# Antibody Fv substitutions against a plasmid stabilization protein

The target is a plasmid stabilization protein from the Microgenomates group.

Target sequence: MTYQIFYVESVLEDIQRLDNVTKKRLKKKIEIYIKNPLRYASKLISPSLGTYRWRIGNYRVVFDLKDKQVIILKIKHRREIYR

Starting Fv, numbered sequentially along each chain: VH: EVQLVESGGGLVQPGGSLRLSCAASGYTNGIQIMNWVRQAPGKGLEWVGDINPFSGRTNYNQNFKDRFTISRDKSKNTAYLQMNSLRAEDTAVYYCARLPTPYSLDPDEFYWGQGTLVTVSS VL: DIQMTQSPSSLSASVGDRVTITCRASESLYLNGDNYLNWFQQKPGKAPKLLIYSATSLQSGVPSRFSGSGSGTDFTLTISSLQPEDFATYYCHQSVNILSAFGQGTKVEIK

Backbone model:
Amino acid sequence: MTYQIFYVESVLEDIQRLDNVTKKRLKKKIEIYIKNPLRYASKLISPSLGTYRWRIGNYRVVFDLKDKQVIILKIKHRREIYR
Amino acid sequence: EVQLVESGGGLVQPGGSLRLSCAASGYTNGIQIMNWVRQAPGKGLEWVGDINPFSGRTNYNQNFKDRFTISRDKSKNTAYLQMNSLRAEDTAVYYCARLPTPYSLDPDEFYWGQGTLVTVSS
Amino acid sequence: DIQMTQSPSSLSASVGDRVTITCRASESLYLNGDNYLNWFQQKPGKAPKLLIYSATSLQSGVPSRFSGSGSGTDFTLTISSLQPEDFATYYCHQSVNILSAFGQGTKVEIK
Repeated sequence: MTYQIFYVESVLEDIQRLDNVTKKRLKKKIEIYIKNPLRYASKLISPSLGTYRWRIGNYRVVFDLKDKQVIILKIKHRREIYR
Repeated sequence: EVQLVESGGGLVQPGGSLRLSCAASGYTNGIQIMNWVRQAPGKGLEWVGDINPFSGRTNYNQNFKDRFTISRDKSKNTAYLQMNSLRAEDTAVYYCARLPTPYSLDPDEFYWGQGTLVTVSS
Repeated sequence: DIQMTQSPSSLSASVGDRVTITCRASESLYLNGDNYLNWFQQKPGKAPKLLIYSATSLQSGVPSRFSGSGSGTDFTLTISSLQPEDFATYYCHQSVNILSAFGQGTKVEIK
């Protein structure tokens, strides 16, 4: 099963703040997780943050699933995800 | 693998219009911003603009902003370049491409189509 | 808008020569610890191919004779020992912001 991945506009700003080493680490994990998104996800208690979360090192990736699409809503350091 | 295929090029008279298409196929897990880049005969690469096919948001090189419009059809995974008021200097090969951006996670997600030729001549 | 200027516009060299191409940006390409400067190679009749990203990082499959250096506004592509297959035009490209830009290109001809 192949999911399509999309990034909302505010996440583009999140990504541009990362250095290239962090970007590569995130990409490697996202490649694994996208094959079975819910296997690696936690469901979030607060719906205002999003539905699901991946943990990638010190980063949190919040996403929704819709129609075989993974929609990335946030990419934040674990200390900053609620801001 | 991701493939990008441009179409719609051809011969058009000055003052005319032409719509180019860029069909994308294959798997991707990166950011899917689609760029239009042109290259006049014997000249360098010139960025025309881009579109986020998910949101529909576009950005333009200001030299083209008034004459060219970028759009997409999400259902066909296709981006378009509408070119109006064409001039002889618009004669070029037009590429669609996924280029590095501030948002790029991986250089393996950058691809070029083979290009489509637009000739503007009387 | 960021202006990208390459030098030289063209050059001729022999197989085995060291070749250096420069690229200057009108504004800094440095952002968050990295320089967003890329180098593309284009052979006649073909679409461009990425060689180097983030100023110094080689794309997978690119021979080690290619290297990039520089920071801020001044960047260099070096081919340490020119090979016959390196006949091409080379473009620098900035990706520090949304408004993408290319240098005018440097044509490398092999004698």

All structures and binding effects here are computed and await experimental testing.

## Trial 1: heavy-chain I to R at position 31

Versus the running best, I to R at position 31 is predicted to bind far worse. Heavy-chain I31 rests against target Y7 and L12, and with arginine the complex cannot be modelled reliably. A long, charged side chain probably suits this hydrophobic patch poorly.

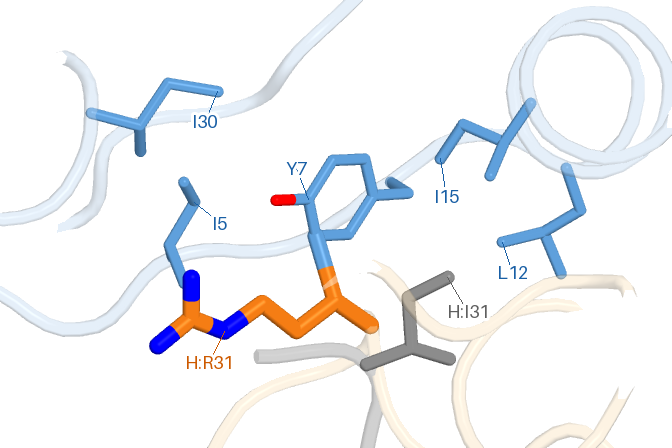
Heavy-chain I to R at position 31, with the old side chain gray, the new one orange, and target residues including Y7 and L12 blue. Each close-up shows one of several predicted models, with close polar atoms joined by dashes; the text goes by what most predictions agree on, which may be fewer bonds.

## Trial 2: heavy-chain G to S at position 30 and Y to P at position 103

Together, these substitutions greatly weaken predicted binding. Heavy-chain G30 only grazes target I5 and Y7, whereas heavy-chain Y103 lies against target L12 and Q16. The variant has no dependable placement. Proline removes an aromatic surface and constrains the loop, a plausible cause, though the serine may contribute.

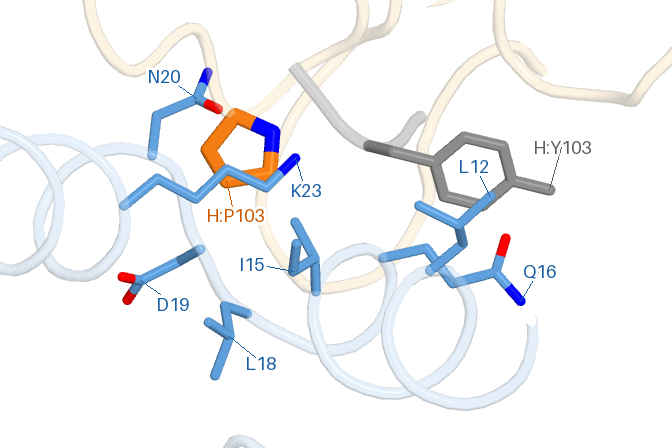
Heavy-chain Y to P at position 103, with target L12, I15 and Q16.

## Trial 3: heavy-chain Y to G at position 103

Modelling Y to G at position 103 suggests far poorer binding. Glycine leaves no side chain to cover target L12 and Q16, and the binding mode becomes uncertain. This single substitution suggests that the tyrosine ring helps seat CDR-H3 on the target helix.

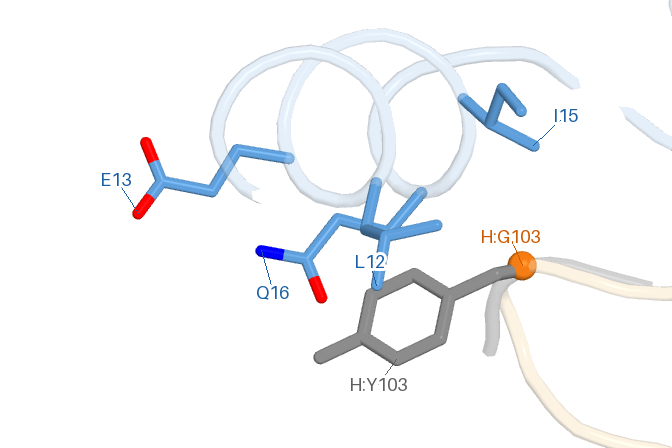
Heavy-chain Y to G at position 103, with target L12 and Q16.

## Trial 4: heavy-chain L to G at position 105

The glycine variant is predicted to bind the target far worse. Heavy-chain L105 nestles among target Y7, I15, K23 and K27, where the lysine stems can offer nonpolar surface. Without it, no convincing complex emerges, probably because that pocket is left empty.

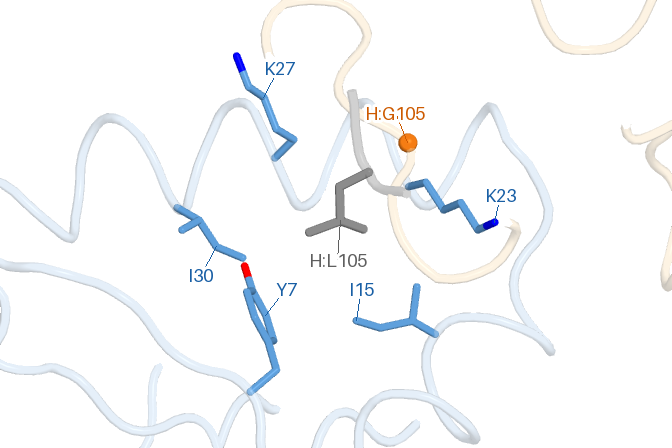
Heavy-chain L to G at position 105, with target Y7, I15, K23 and K27.

## Trial 5: heavy-chain N to K at position 29 and D to E at position 106

With this pair, the binder is expected to bind much as before. Heavy-chain N29 brushes target I5, Y7 and E31, while the lysine finds no lasting partner. Heavy-chain D106 forms a salt bridge with target K27 but sits near the like-charged target E31. Glutamate still touches K27, losing both the bridge and the repulsion, which may offset each other. Neither substitution is kept.

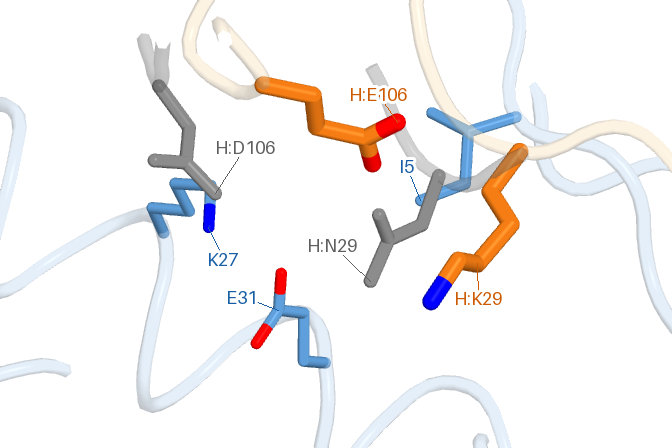
Heavy-chain N to K at position 29 and D to E at position 106, with target I5, K27 and E31.

## Trial 6: heavy-chain S to P at position 104

In this binder, S to P at position 104 reduces predicted binding. Heavy-chain S104 has only a glancing contact with target K23, yet the proline variant cannot be placed with confidence. Proline may distort the backbone between heavy-chain Y103 and L105.

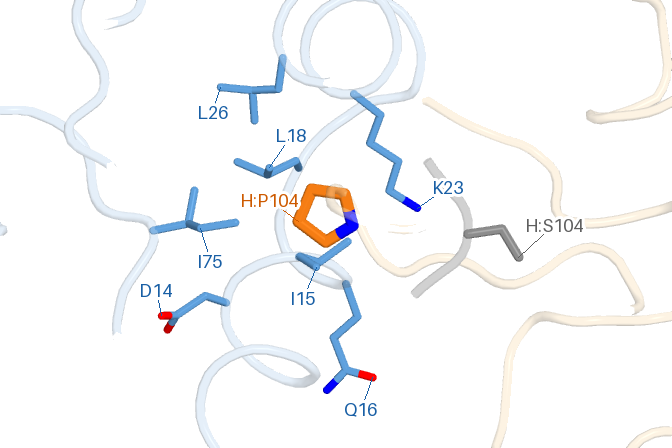
Heavy-chain S to P at position 104, with target I15, Q16 and K23.

## Trial 7: heavy-chain G to F at position 30

Versus the running best, G to F at position 30 binds about equally well in the model. Where glycine skims target I5 and Y7, phenylalanine presses against target Y7 and K27. However, heavy-chain L105 loses contact with target K23, perhaps cancelling the gain. Glycine stays.

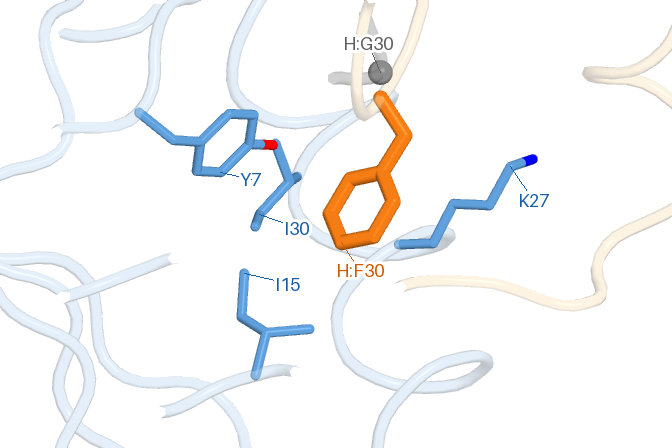
Heavy-chain G to F at position 30, with target Y7 and K27.

## Trial 8: light-chain N to W at position 32 and Y to I at position 36

These substitutions sharply weaken predicted binding. Light-chain N32 hydrogen-bonds to the target Q16 backbone and touches target R17, while light-chain Y36 hydrogen-bonds to target K23. No reliable complex is found for the variant. Tryptophan is much bulkier than asparagine and isoleucine has no hydroxyl, so either could disrupt these polar contacts.

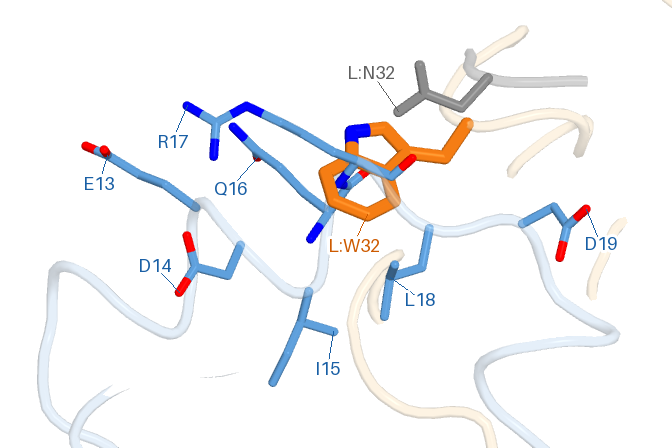
Light-chain N to W at position 32, with target Q16 and R17.

## Trial 9: light-chain I to Y at position 98

Modelling I to Y at position 98 suggests far better binding. Neither side chain at this CDR-L3 position touches the target consistently, so direct contacts do not explain the gain. Elsewhere, heavy-chain L105 reaches target L26, light-chain D34 gains a hydrogen bond to target N20, and heavy-chain F54 loses target I71. The loops may settle differently. This variant becomes the running best.

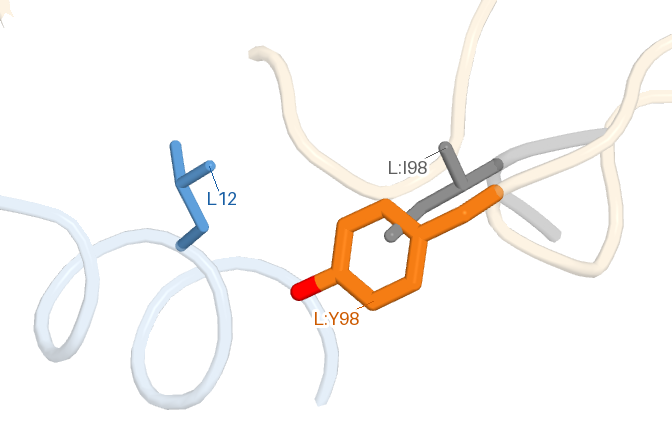
Light-chain I to Y at position 98, with target L12.

## Trial 10: heavy-chain F to I at position 54 and L to Q at position 105

This variant is predicted to bind the target far worse. Heavy-chain F54 covers target F6 and V8, and heavy-chain L105 fills the pocket that now includes target L26. After the substitutions, the binder's placement is uncertain. Losing the aromatic ring or putting an amide in the pocket could each be responsible.

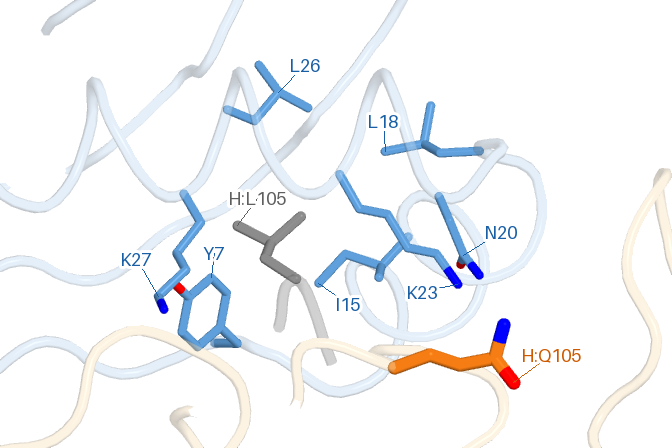
Heavy-chain L to Q at position 105, with target Y7, I15, K23, L26 and K27.

## Trial 11: heavy-chain P to V at position 107 and D to Q at position 108

With this pair, the binder is expected to bind the target more tightly. Heavy-chain P107 touches target N20 and K24, and valine adds target K23. Heavy-chain D108 has no persistent contact, whereas glutamine leans against target K24. Heavy-chain N29 also gains a backbone hydrogen bond with target Y7 and contact with target E31, and light-chain N32 adds a hydrogen bond to target Q16.

A closer fit along the lysines may help, though neither substitution can be credited alone. Both enter the running best.

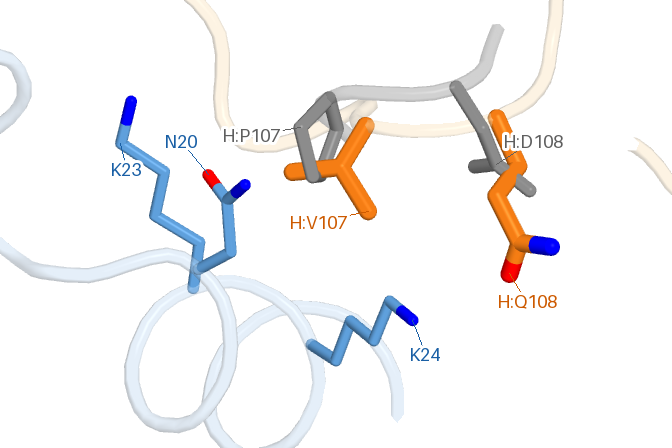
Heavy-chain P to V at position 107 and D to Q at position 108, with target N20, K23 and K24.

## Trial 12: heavy-chain V to D at position 107 and light-chain Y to K at position 53

In this binder, the pair greatly reduces predicted binding. Heavy-chain V107 contacts target N20, K23 and K24, and the light-chain framework residue Y53 hydrogen-bonds to K24. Neither replacement holds onto the target. Heavy-chain N29 also loses target Y7 and E31, and heavy-chain P102 loses its backbone hydrogen bond with target Q16. Aspartate may be a poor substitute for nonpolar packing, and the new lysine may repel target K24.

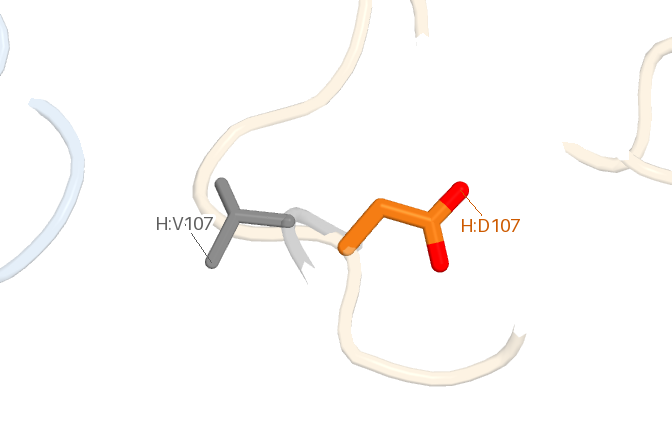
Heavy-chain V to D at position 107, with no target residue near enough to draw.

## Trial 13: heavy-chain L to Q at position 105

Versus the running best, L to Q at position 105 is predicted to bind far worse. Leucine's contacts with target Y7, I15, K23, L26 and K27 give way to an uncertain binding mode, this time with heavy-chain F54 intact. Glutamine is similar in size, so the pocket appears to need nonpolar character as well as bulk.

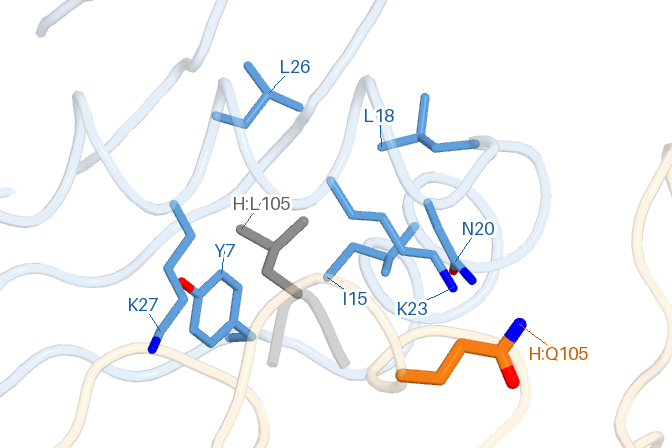
Heavy-chain L to Q at position 105, with target Y7, I15 and L26.

## Trial 14: heavy-chain P to L at position 53

P to L at position 53 has little effect on predicted binding. Neither residue stays in contact with the target. Heavy-chain Q32 gains packing and a hydrogen bond with target Y7, and heavy-chain F54 regains target I71. Meanwhile, heavy-chain N29 and I31 lose Y7, and N29 also loses target E31. These shifts seem to balance, and proline stays.

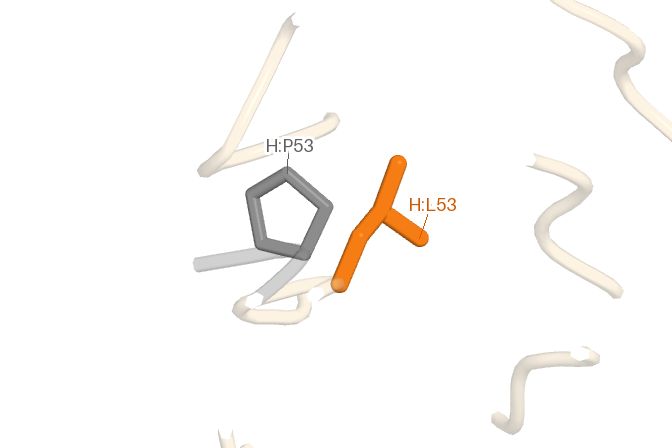
Heavy-chain P to L at position 53, with no target residue in range.

## Trial 15: heavy-chain Y to L at position 27 and L to K at position 105

Modelling this pair suggests far poorer binding. Heavy-chain Y27 hydrogen-bonds to the target Y3 backbone and rests on target Q4, while heavy-chain L105 occupies its pocket. The variant yields no dependable complex. Lysine would bring positive charge beside target K23 and K27, a likely penalty, although losing the tyrosine may also matter.

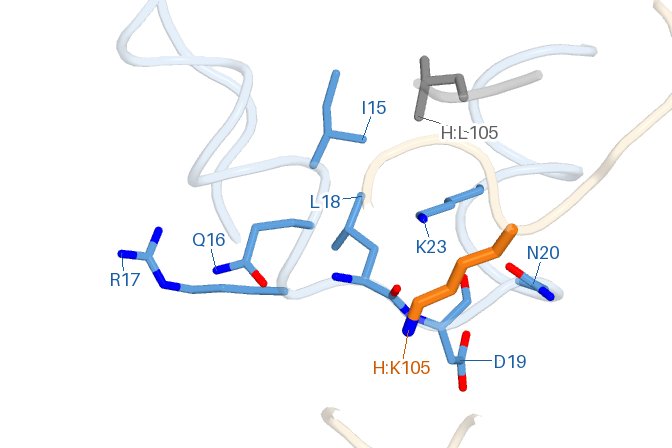
Heavy-chain L to K at position 105, with target I15 and K23.

## Trial 16: heavy-chain F to N at position 110

The asparagine variant is predicted to bind the target better. Neither residue at this CDR-H3 position makes a sustained target contact, so the effect is presumably indirect. Heavy-chain Q32 picks up target Y7 and heavy-chain F54 reaches target I71. F54 loses Y7, and heavy-chain I31 loses both Y7 and target L12. These exchanges do not clearly explain the gain. The substitution is kept.

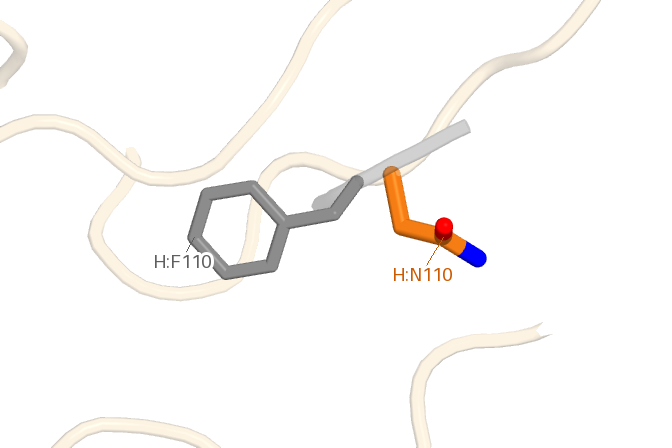
Heavy-chain F to N at position 110, with no target residue close enough to show.

## The resulting design

The overall best carries light-chain I to Y at position 98, plus heavy-chain P to V at position 107, D to Q at position 108 and F to N at position 110. It is predicted to bind far better than the starting design, and its interface is modelled with confidence.

Final sequence: VH: EVQLVESGGGLVQPGGSLRLSCAASGYTNGIQIMNWVRQAPGKGLEWVGDINPFSGRTNYNQNFKDRFTISRDKSKNTAYLQMNSLRAEDTAVYYCARLPTPYSLDVQENYWGQGTLVTVSS VL: DIQMTQSPSSLSASVGDRVTITCRASESLYLNGDNYLNWFQQKPGKAPKLLIYSATSLQSGVPSRFSGSGSGTDFTLTISSLQPEDFATYYCHQSVNYLSAFGQGTKVEIK

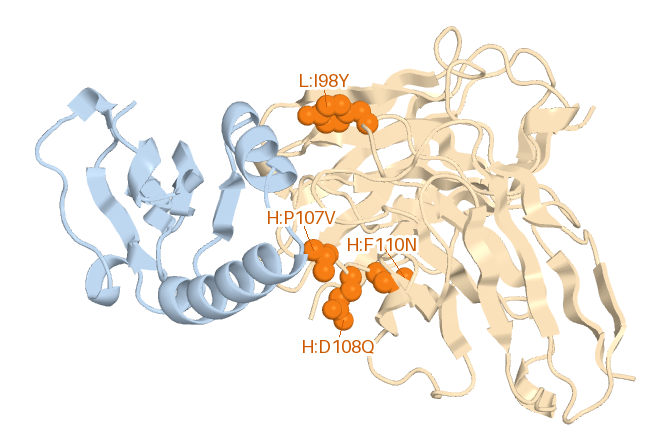
The final complex, with the target pale blue, the binder pale orange and side chains that differ from the start as orange spheres.

## What this target wants from a binder

The predictions favor a hydrophobic core in heavy-chain CDR-H3: leucine at 105 among target Y7, I15, K23, L26 and K27, and tyrosine at 103 over target L12 and Q16. Valine at 107, introduced alongside glutamine at 108, extends the packing across target N20, K23 and K24.

Polar contacts surround this core. Light-chain N32, D34, Y36, Y53 and S54 hydrogen-bond along target Q16, N20, K23 and K24, and light-chain Y98 reaches target E13 in the final model. Heavy-chain N52, S55 and R57 engage target E9, beside the aromatic heavy-chain F54 on target F6, V8 and I71. Few of these contacts are tested individually.

In the heavy chain, the predictions argue against removing the side chain at 103 or 105, a polar residue at 105, proline at 104 and arginine at 31. Extra contacts at heavy-chain position 30 bring no clear benefit, while light-chain Y98 and heavy-chain N110 show that positions with little direct contact can still raise predicted binding.